# A minibinder against a Mycobacteroides polyketide cyclase

The target is a polyketide cyclase from Mycobacteroides.

Target sequence: MNQVERRASGSRVEALFRRPGAKNTAVQPLWYAETESVIAAPRGDVWQTIVDVHGWPRWGNFLPFRSRGPLVEGVAMALGFGRRGWIVVPLARWLVVRHADTLCWGGGIPGLHIRHWVMLEEIAPDVVRVRHGEGVQGAVARVLPGFLRRPYGAILGLVVNRGLERRFRPHVTG

Starting binder sequence: SDEEDKAIKEFAKSMAKSIKNLLTPEEIEEIKKLLRKDIKDTKKWIKKKSKSKKKNIKIAVKVAKAFLKFYERLLKELE

In silico complex, binder last:
């Protein structure tokens, strides 16, 4: 593991749950997991891997995306495995598509709003911190037990980040 | 529902394939231990909360049951 010290940036996660036009009374996510990886590669290259959302199974086969159109904010999307299996996230959309900075999607039902994010930080020339996480907000999220997310958080950190790190190892060319 | 159950099964299979491909046996064993613990805790939580008539708790129980099915299937695929 690299000796790069983790940098505090909790405010970026909070911003993902703000909704335009809503009162500015942010409700902290009651239930989320986040992990990070440090990738020695140009920020643009890491970004291109992340926004190739249908290619994730080749390096981090964890979140089988189906976009209903181009990868731009507002476009509908779904989580599913092939034609047979859809993980139901009602009204899911690409919520933030900020080039080389943030990809966030979300959806849900009243009382259970889901946000999933991948955020990039350049911490040195050609060294990128990737923050990868998921959180839920709302009245239902407040009653979910905190322990329920632990295996999911561990899997997110060990599998997805490991896949991304392997993708960018110096002896592996894309 | 049958569609939801199929989606959970396929997601767990895909995840298990990734875990086996990317992680060491020691890391896989740690995941299995965590899954066993959380499966036990989730069953207890569901039993405790399943009598509730409160709308938000009923929805949360439904969510927890989906996680339980996913975790149980994932553990099966890793054993």
């Amino acid at each position: 593991m690299n000796q790069v010290e983790r940098r505090a940036s909790g405010s970026r996660v909070e911003a993902l749950f703000r909704r335009p036009g809503a009162k500015n009374t942010a409700v902290q996510p009651l239930w989320y997991a986040e992990t990070e990886s440090v990738i020695a590669a140009p920020r643009g290259d890491v970004w291109q891997t992340i926004v190739d959302v249908h290619g994730w199974p080749r390096w981090g086969n964890f979140l089988p995306f189906r976009s209903r159109g181009p990868l731009v904010e507002g476009v509908a999307m779904a989580l599913g495995f092939g034609r047979r299996g859809w993980i139901v996230v009602p009204l899911a959309r690409w919520l933030v598509v900020r080039h080389a900075d943030t990809l966030c999607w979300g959806g849900g039902i009243p009382g259970l709003h889901i946000r999933h994010w991948v955020m990039l930080e350049e911490i040195a020339p050609d060294v990128v911190r990737v923050r990868h996480g998921e959180g839920v907000q709302g009245a239902v999220a407040r009653v979910l037990p905190g322990f329920l997310r632990r295996p999911y958080g561990a899997i997110l950190g060990l599998v997805v980040n490991r896949g991304l790190e392997r993708r960018f190892r110096p002896h592996v060319t894309g | 529902s049958d569609e939801e159950d199929k989606a959970i099964k396929e997601f767990a299979k895909s995840m298990a394939k990734s875990i086996k491909n990317l992680l060491t046996p020691e890391e896989i064993e740690e995941i299995k231990k965590l899954l066993r613990k959380d499966i036990k805790d989730t069953k207890k939580w569901i039993k405790k909360k399943s009598k509730s008539k409160k709308k938000n708790i009923k929805i949360a129980v439904k969510v927890a049951k989906a996680f339980l099915k996913f975790y149980e299937r994932l553990l099966k695929e890793l054993e």

All structures and binding effects described here are computed predictions that experiments have yet to confirm.

## Helices 2 and 3 around target L148

The first trial, D38S/F67N, changes a helix 2 aspartate resting on target F147 and P151 and a helix 3 phenylalanine packed against target L148. The pair ranks better than the starting design and becomes the incumbent. S38 only grazes the target, N67 retains the L148 contact, and binder F11 trades target F62 for L79 and Y152. Removing a charge from a nonpolar surface may help, as may shedding bulk, but neither mutation is tested alone.

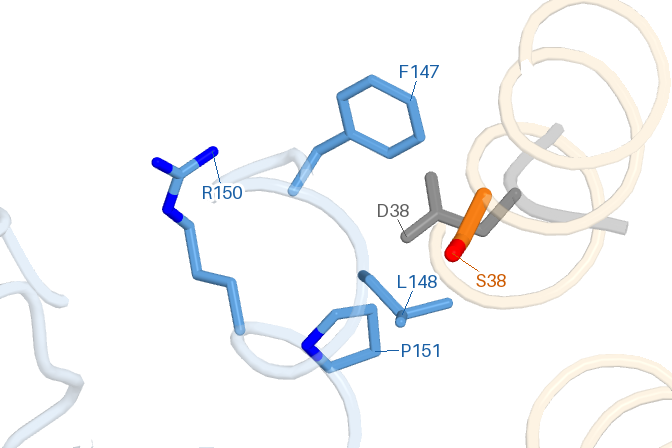
D38S beside target F147, L148, R150 and P151, with the old side chain in gray, the new one in orange and target residues in blue. Here and below, any dashes link polar atoms that lie close in one sampled model; the discussion ignores those that don't recur across predictions.

## Helix 1 and the target loops

E10I replaces a helix 1 glutamate that lies against target F81. Predicted binding is essentially unchanged, and the incumbent stays. Isoleucine touches the same ring, so a more hydrophobic partner for F81 appears to offer little here.

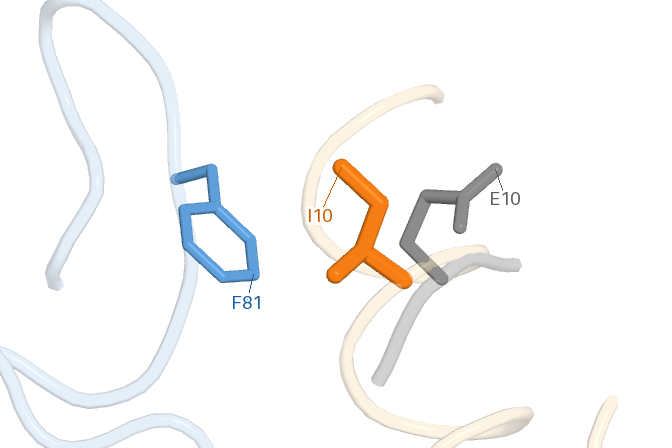
E10I beside target F81.

S18N/I57V alters a helix 1 serine that hydrogen-bonds to the backbone of target F62, along with a helix 3 isoleucine on target V143. The combination is predicted to diminish binding and is dropped. N18 bonds to the backbone of target N61 instead, V57 still meets V143, and binder F11 loses target P64, L79 and Y152. The longer asparagine may displace helix 1, although the smaller valine could also contribute.

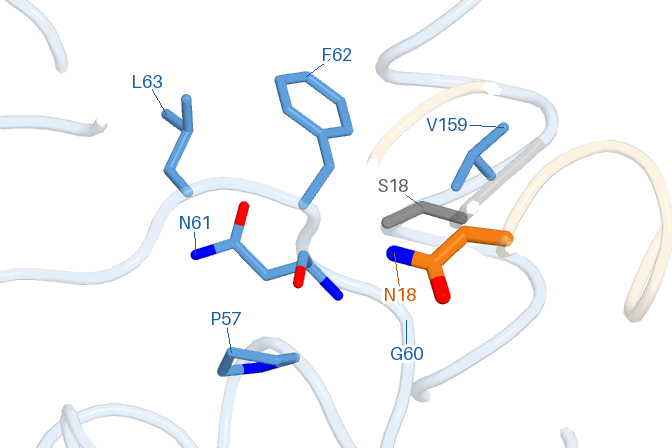
S18N with target G60, N61, F62 and L63.

In K17E/N21K, both helix 1 residues originally pack on target F62, and N21 also hydrogen-bonds to the backbone of target G60. The result is a predicted loss, and the incumbent stands. E17 has no lasting contact, K21 merely brushes target P57, and binder S18 loses its bond to F62. The pair probably loosens the hold on this loop, though the two effects cannot be separated.

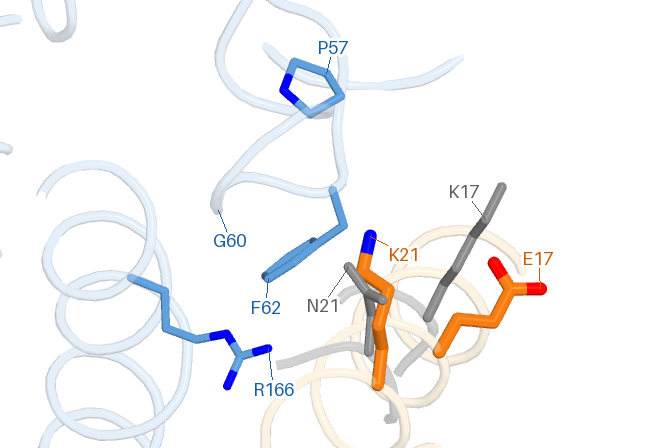
K17E/N21K near target P57, G60, F62 and R166.

E10Y puts an aromatic ring in place of the glutamate on target F81. The design ranks about the same and is not retained. Tyrosine reaches target P64 and G80 as well as F81, which shows that a wider contact need not improve the prediction.

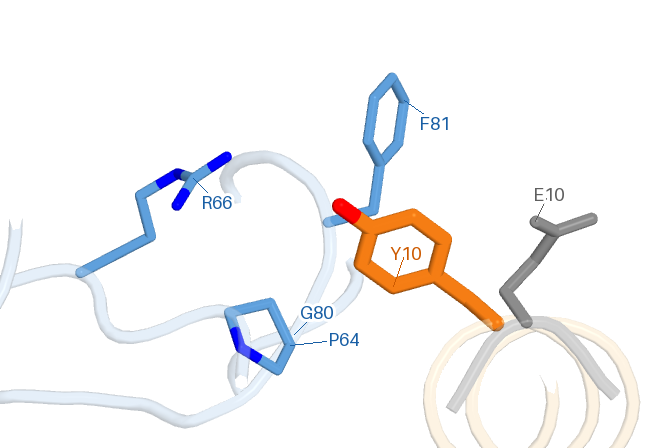
E10Y with target P64, R66, G80 and F81.

## The hydrophobic surface around target Y152 and I155

M15E introduces a charge into helix 1 where methionine packs on target L63, I155 and L156. There is no clear predicted effect, so methionine remains. Glutamate makes only glancing contact with L63 and I155. The contacts do not explain this tolerance, although methionine may have been contributing little.

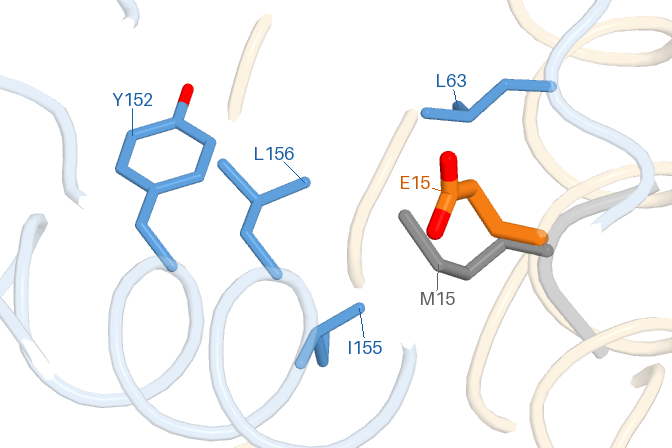
M15E near target L63, Y152, I155 and L156.

F70Y/Y71I changes neighbouring aromatics in helix 3. Both pack on target Y152, while Y71 also touches target L148 and P151 and hydrogen-bonds to the backbone of L148 and Y152. The pair ranks level with the incumbent, which is kept. Y70 and I71 both touch Y152, but the hydrogen bonds disappear. Either those bonds matter little or the mutations offset each other.

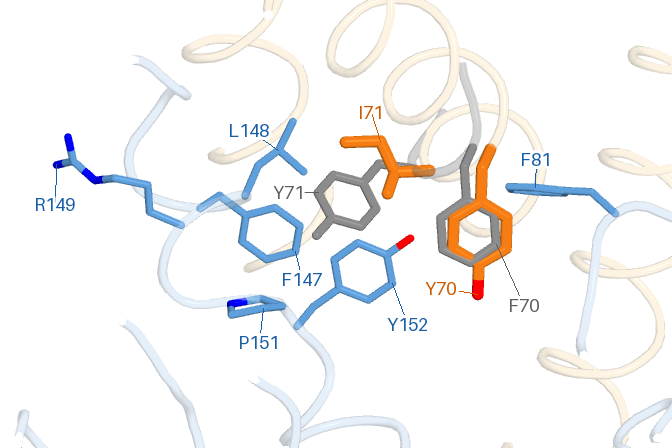
F70Y/Y71I with target L148, P151 and Y152.

I31A shortens a helix 2 isoleucine that contacts target I155. This mutation is predicted to boost binding and joins the incumbent. Alanine still touches I155, while binder M15 gains target Y152, binder L23 gains target V159 and binder E27 gains target L158. The smaller side chain plausibly lets its neighbours settle closer to the target helix.

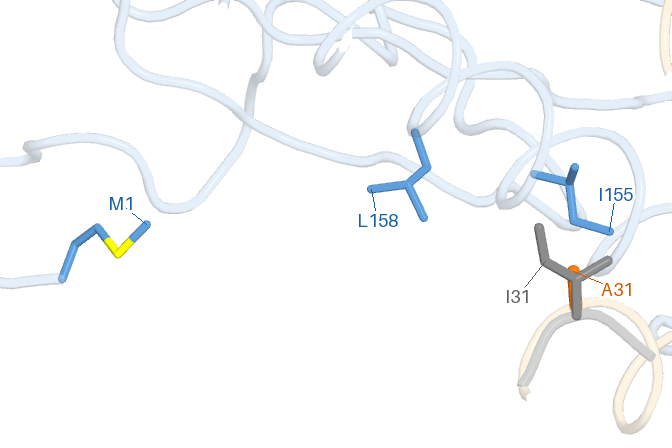
I31A beside target I155 and L158.

## The edges of the interface

E3I/W45Y replaces a helix 1 glutamate that forms a salt bridge with target R83 and a helix 2 tryptophan lying on target P145 and F147. Together they are expected neither to help nor to hurt, and neither is adopted. I3 makes no steady contact, whereas Y45 preserves the packing and adds a hydrogen bond to the backbone of target V143. The new bond might compensate for the lost bridge, or both might be unimportant.

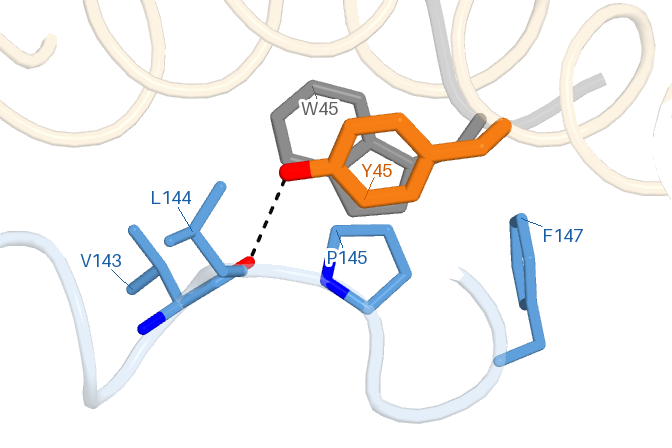
W45Y with target V143, L144, P145 and F147.

N56V changes a helix 3 asparagine that rests on target A139 and V140. The ranking holds steady and the incumbent is unchanged. Valine meets the same residues, suggesting that this site accepts either a polar or a nonpolar side chain of modest size.

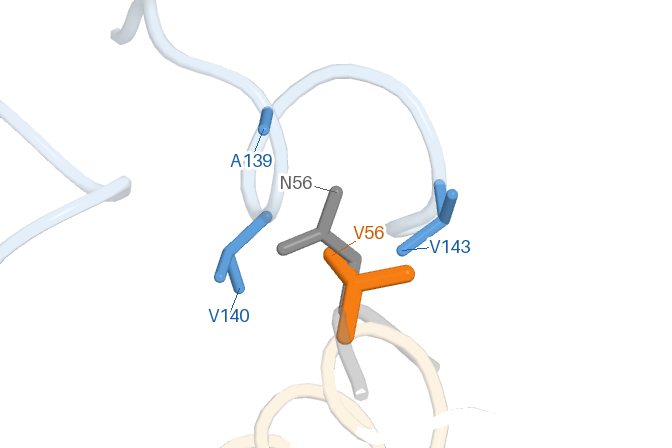
N56V beside target A139, V140 and V143.

## The target-facing sides of helices 1 and 3

M15F replaces the helix 1 methionine, which now packs on target Y152, I155 and L156. The design is predicted to bind better and becomes the incumbent. Phenylalanine keeps those partners and also reaches target L63. Since glutamate was neutral here in an earlier background, the benefit probably reflects a large, rigid ring filling the space, more than hydrophobicity alone.

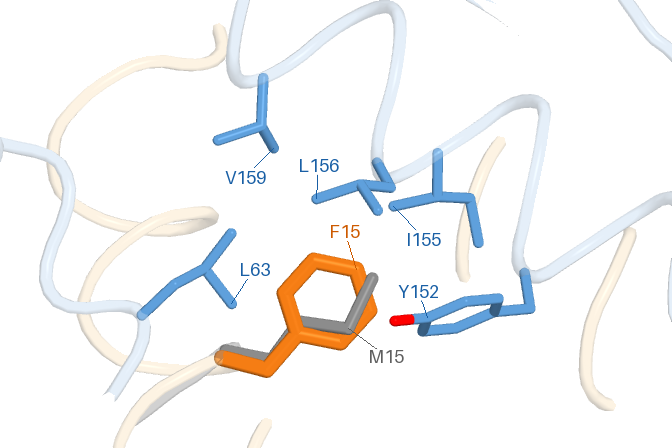
M15F among target L63, Y152, I155, L156 and V159.

E10N substitutes a shorter, neutral residue for the glutamate against target F81. The prediction is again effectively the same, and glutamate stays. Asparagine has no persistent target contact. Taken with isoleucine and tyrosine, this suggests that position 10 contributes little to the interface.

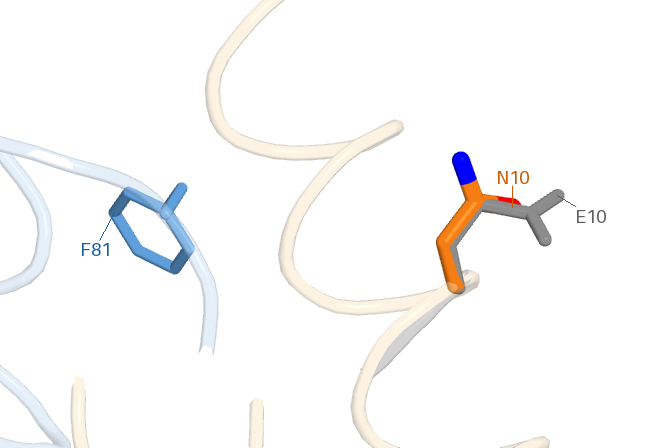
E10N near target F81.

A60M enlarges a helix 3 alanine that packs on target L144. The mutant ranks far worse and is discarded. Methionine touches target L112 as well as L144, but over in helix 1, E10, F11 and F15 lose target F81, L79 and L63, respectively. The likely cause is that the longer side chain acts as a wedge, disturbing the fit across the interface.

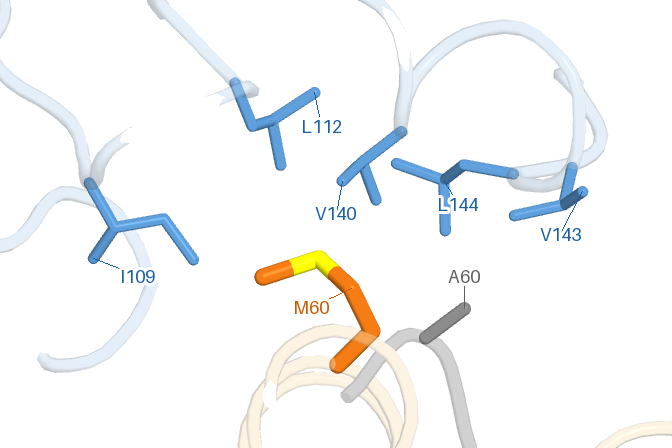
A60M with target I109, L112, V140, V143 and L144.

I19K places a lysine in helix 1 where isoleucine packs against target I155. The predicted loss is large, and the mutation is rejected. K19 finds no steady partner, the binder shifts on the target, and binder F11 loses target P64, L79 and G80. Burying a charge against this hydrophobic surface would be costly, which probably explains the rearrangement.

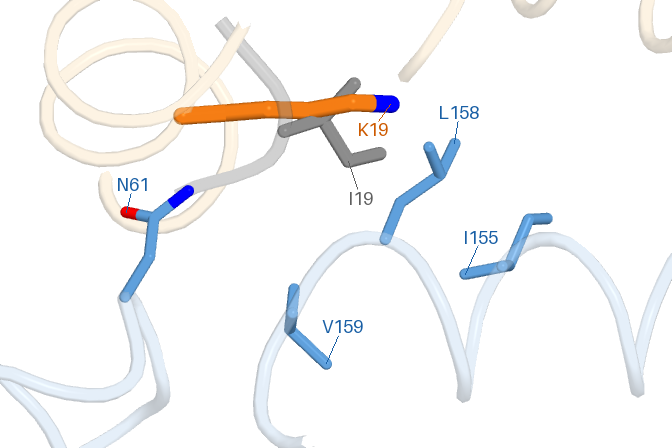
I19K near target N61, I155, L158 and V159.

## Contacts with target F81 and F147

A7I adds bulk to a helix 1 alanine that touches target F81. The design is predicted to bind about as well as the incumbent, which remains in place. Isoleucine packs on target I87 instead, apparently exchanging one nonpolar contact for another of similar value.

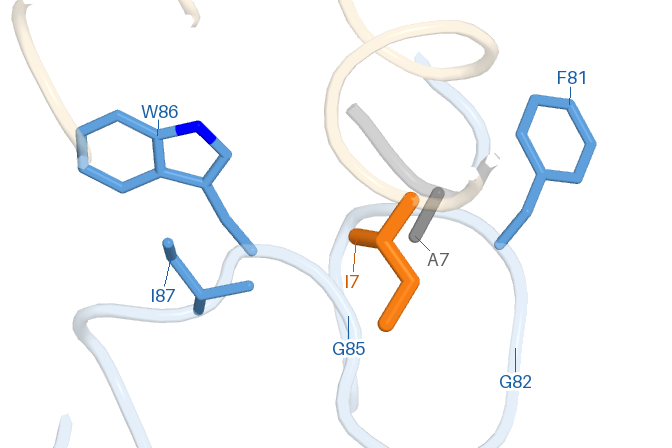
A7I with target F81, W86 and I87.

T42K lengthens a helix 2 threonine that only lightly touches target F147 and L148. The mutation is expected to hurt binding and is not carried forward. Lysine packs on both residues, but binder N67 loses a hydrogen bond to the backbone of L148, and binder Y71 loses its packing on that leucine. The long, charged side chain may crowd helix 3 away from this patch.

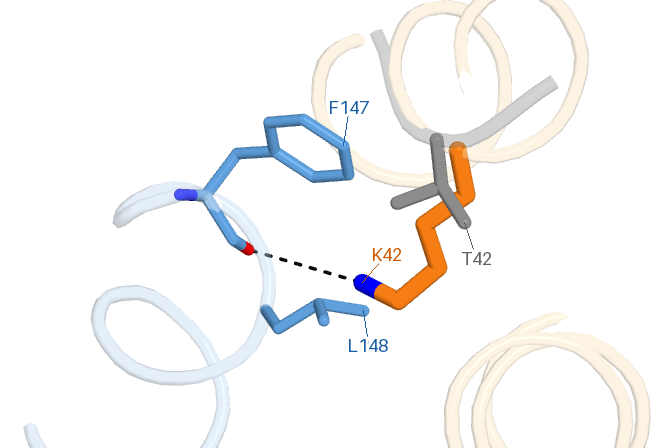
T42K beside target F147 and L148.

## What the target wants from a binder

The best design carries M15F/I31A/D38S/F67N. It ranks far better than the starting design, and its interface is predicted with confidence.

Final binder sequence: SDEEDKAIKEFAKSFAKSIKNLLTPEEIEEAKKLLRKSIKDTKKWIKKKSKSKKKNIKIAVKVAKANLKFYERLLKELE

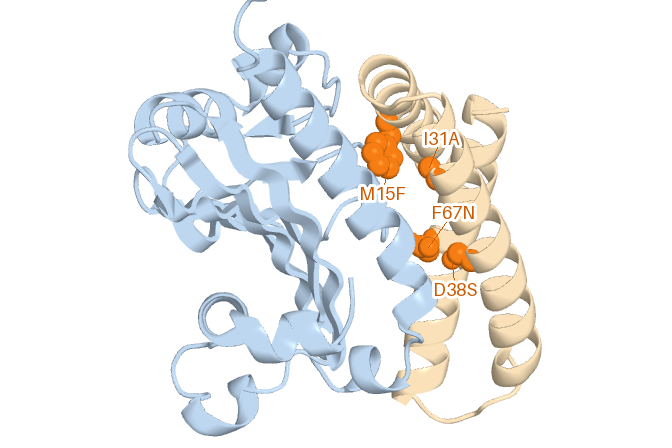
The final complex, with the target in pale blue, the binder in pale orange and side chains that differ from the start as orange spheres.

The predictions favor a close hydrophobic fit to the target surface formed by L63, Y152, I155 and L156, with phenylalanine at binder position 15 and the nonpolar isoleucine at 19. Binder F11 extends this packing to target P64, L79 and G80. It is never mutated, but it loses some contacts in every trial that ranks worse, as well as in some neutral ones. Binder L22, L23 and E27 are also untested: the leucines cover target V159, and the glutamate pairs with target R162.

Elsewhere, the predictions favor small side chains and compact polar ones. Alanine suits binder positions 31 and 60, opposite target I155 and L144. Binder S38 and N67, favored as a pair, hydrogen-bond in the final model to the backbone of target F147 and L148, respectively. Binder K17, S18 and N21 are best retained along the target loop from G60 to F62, although that evidence also comes from paired mutations. Binder positions 7, 10 and 56 tolerate the substitutions tried.

The changes to avoid, according to the predictions, are lysine at binder position 19 and a long side chain at 60, followed by lysine at 42. Extra packing at a single position appears to be a poor trade when it unseats the rest of the binder.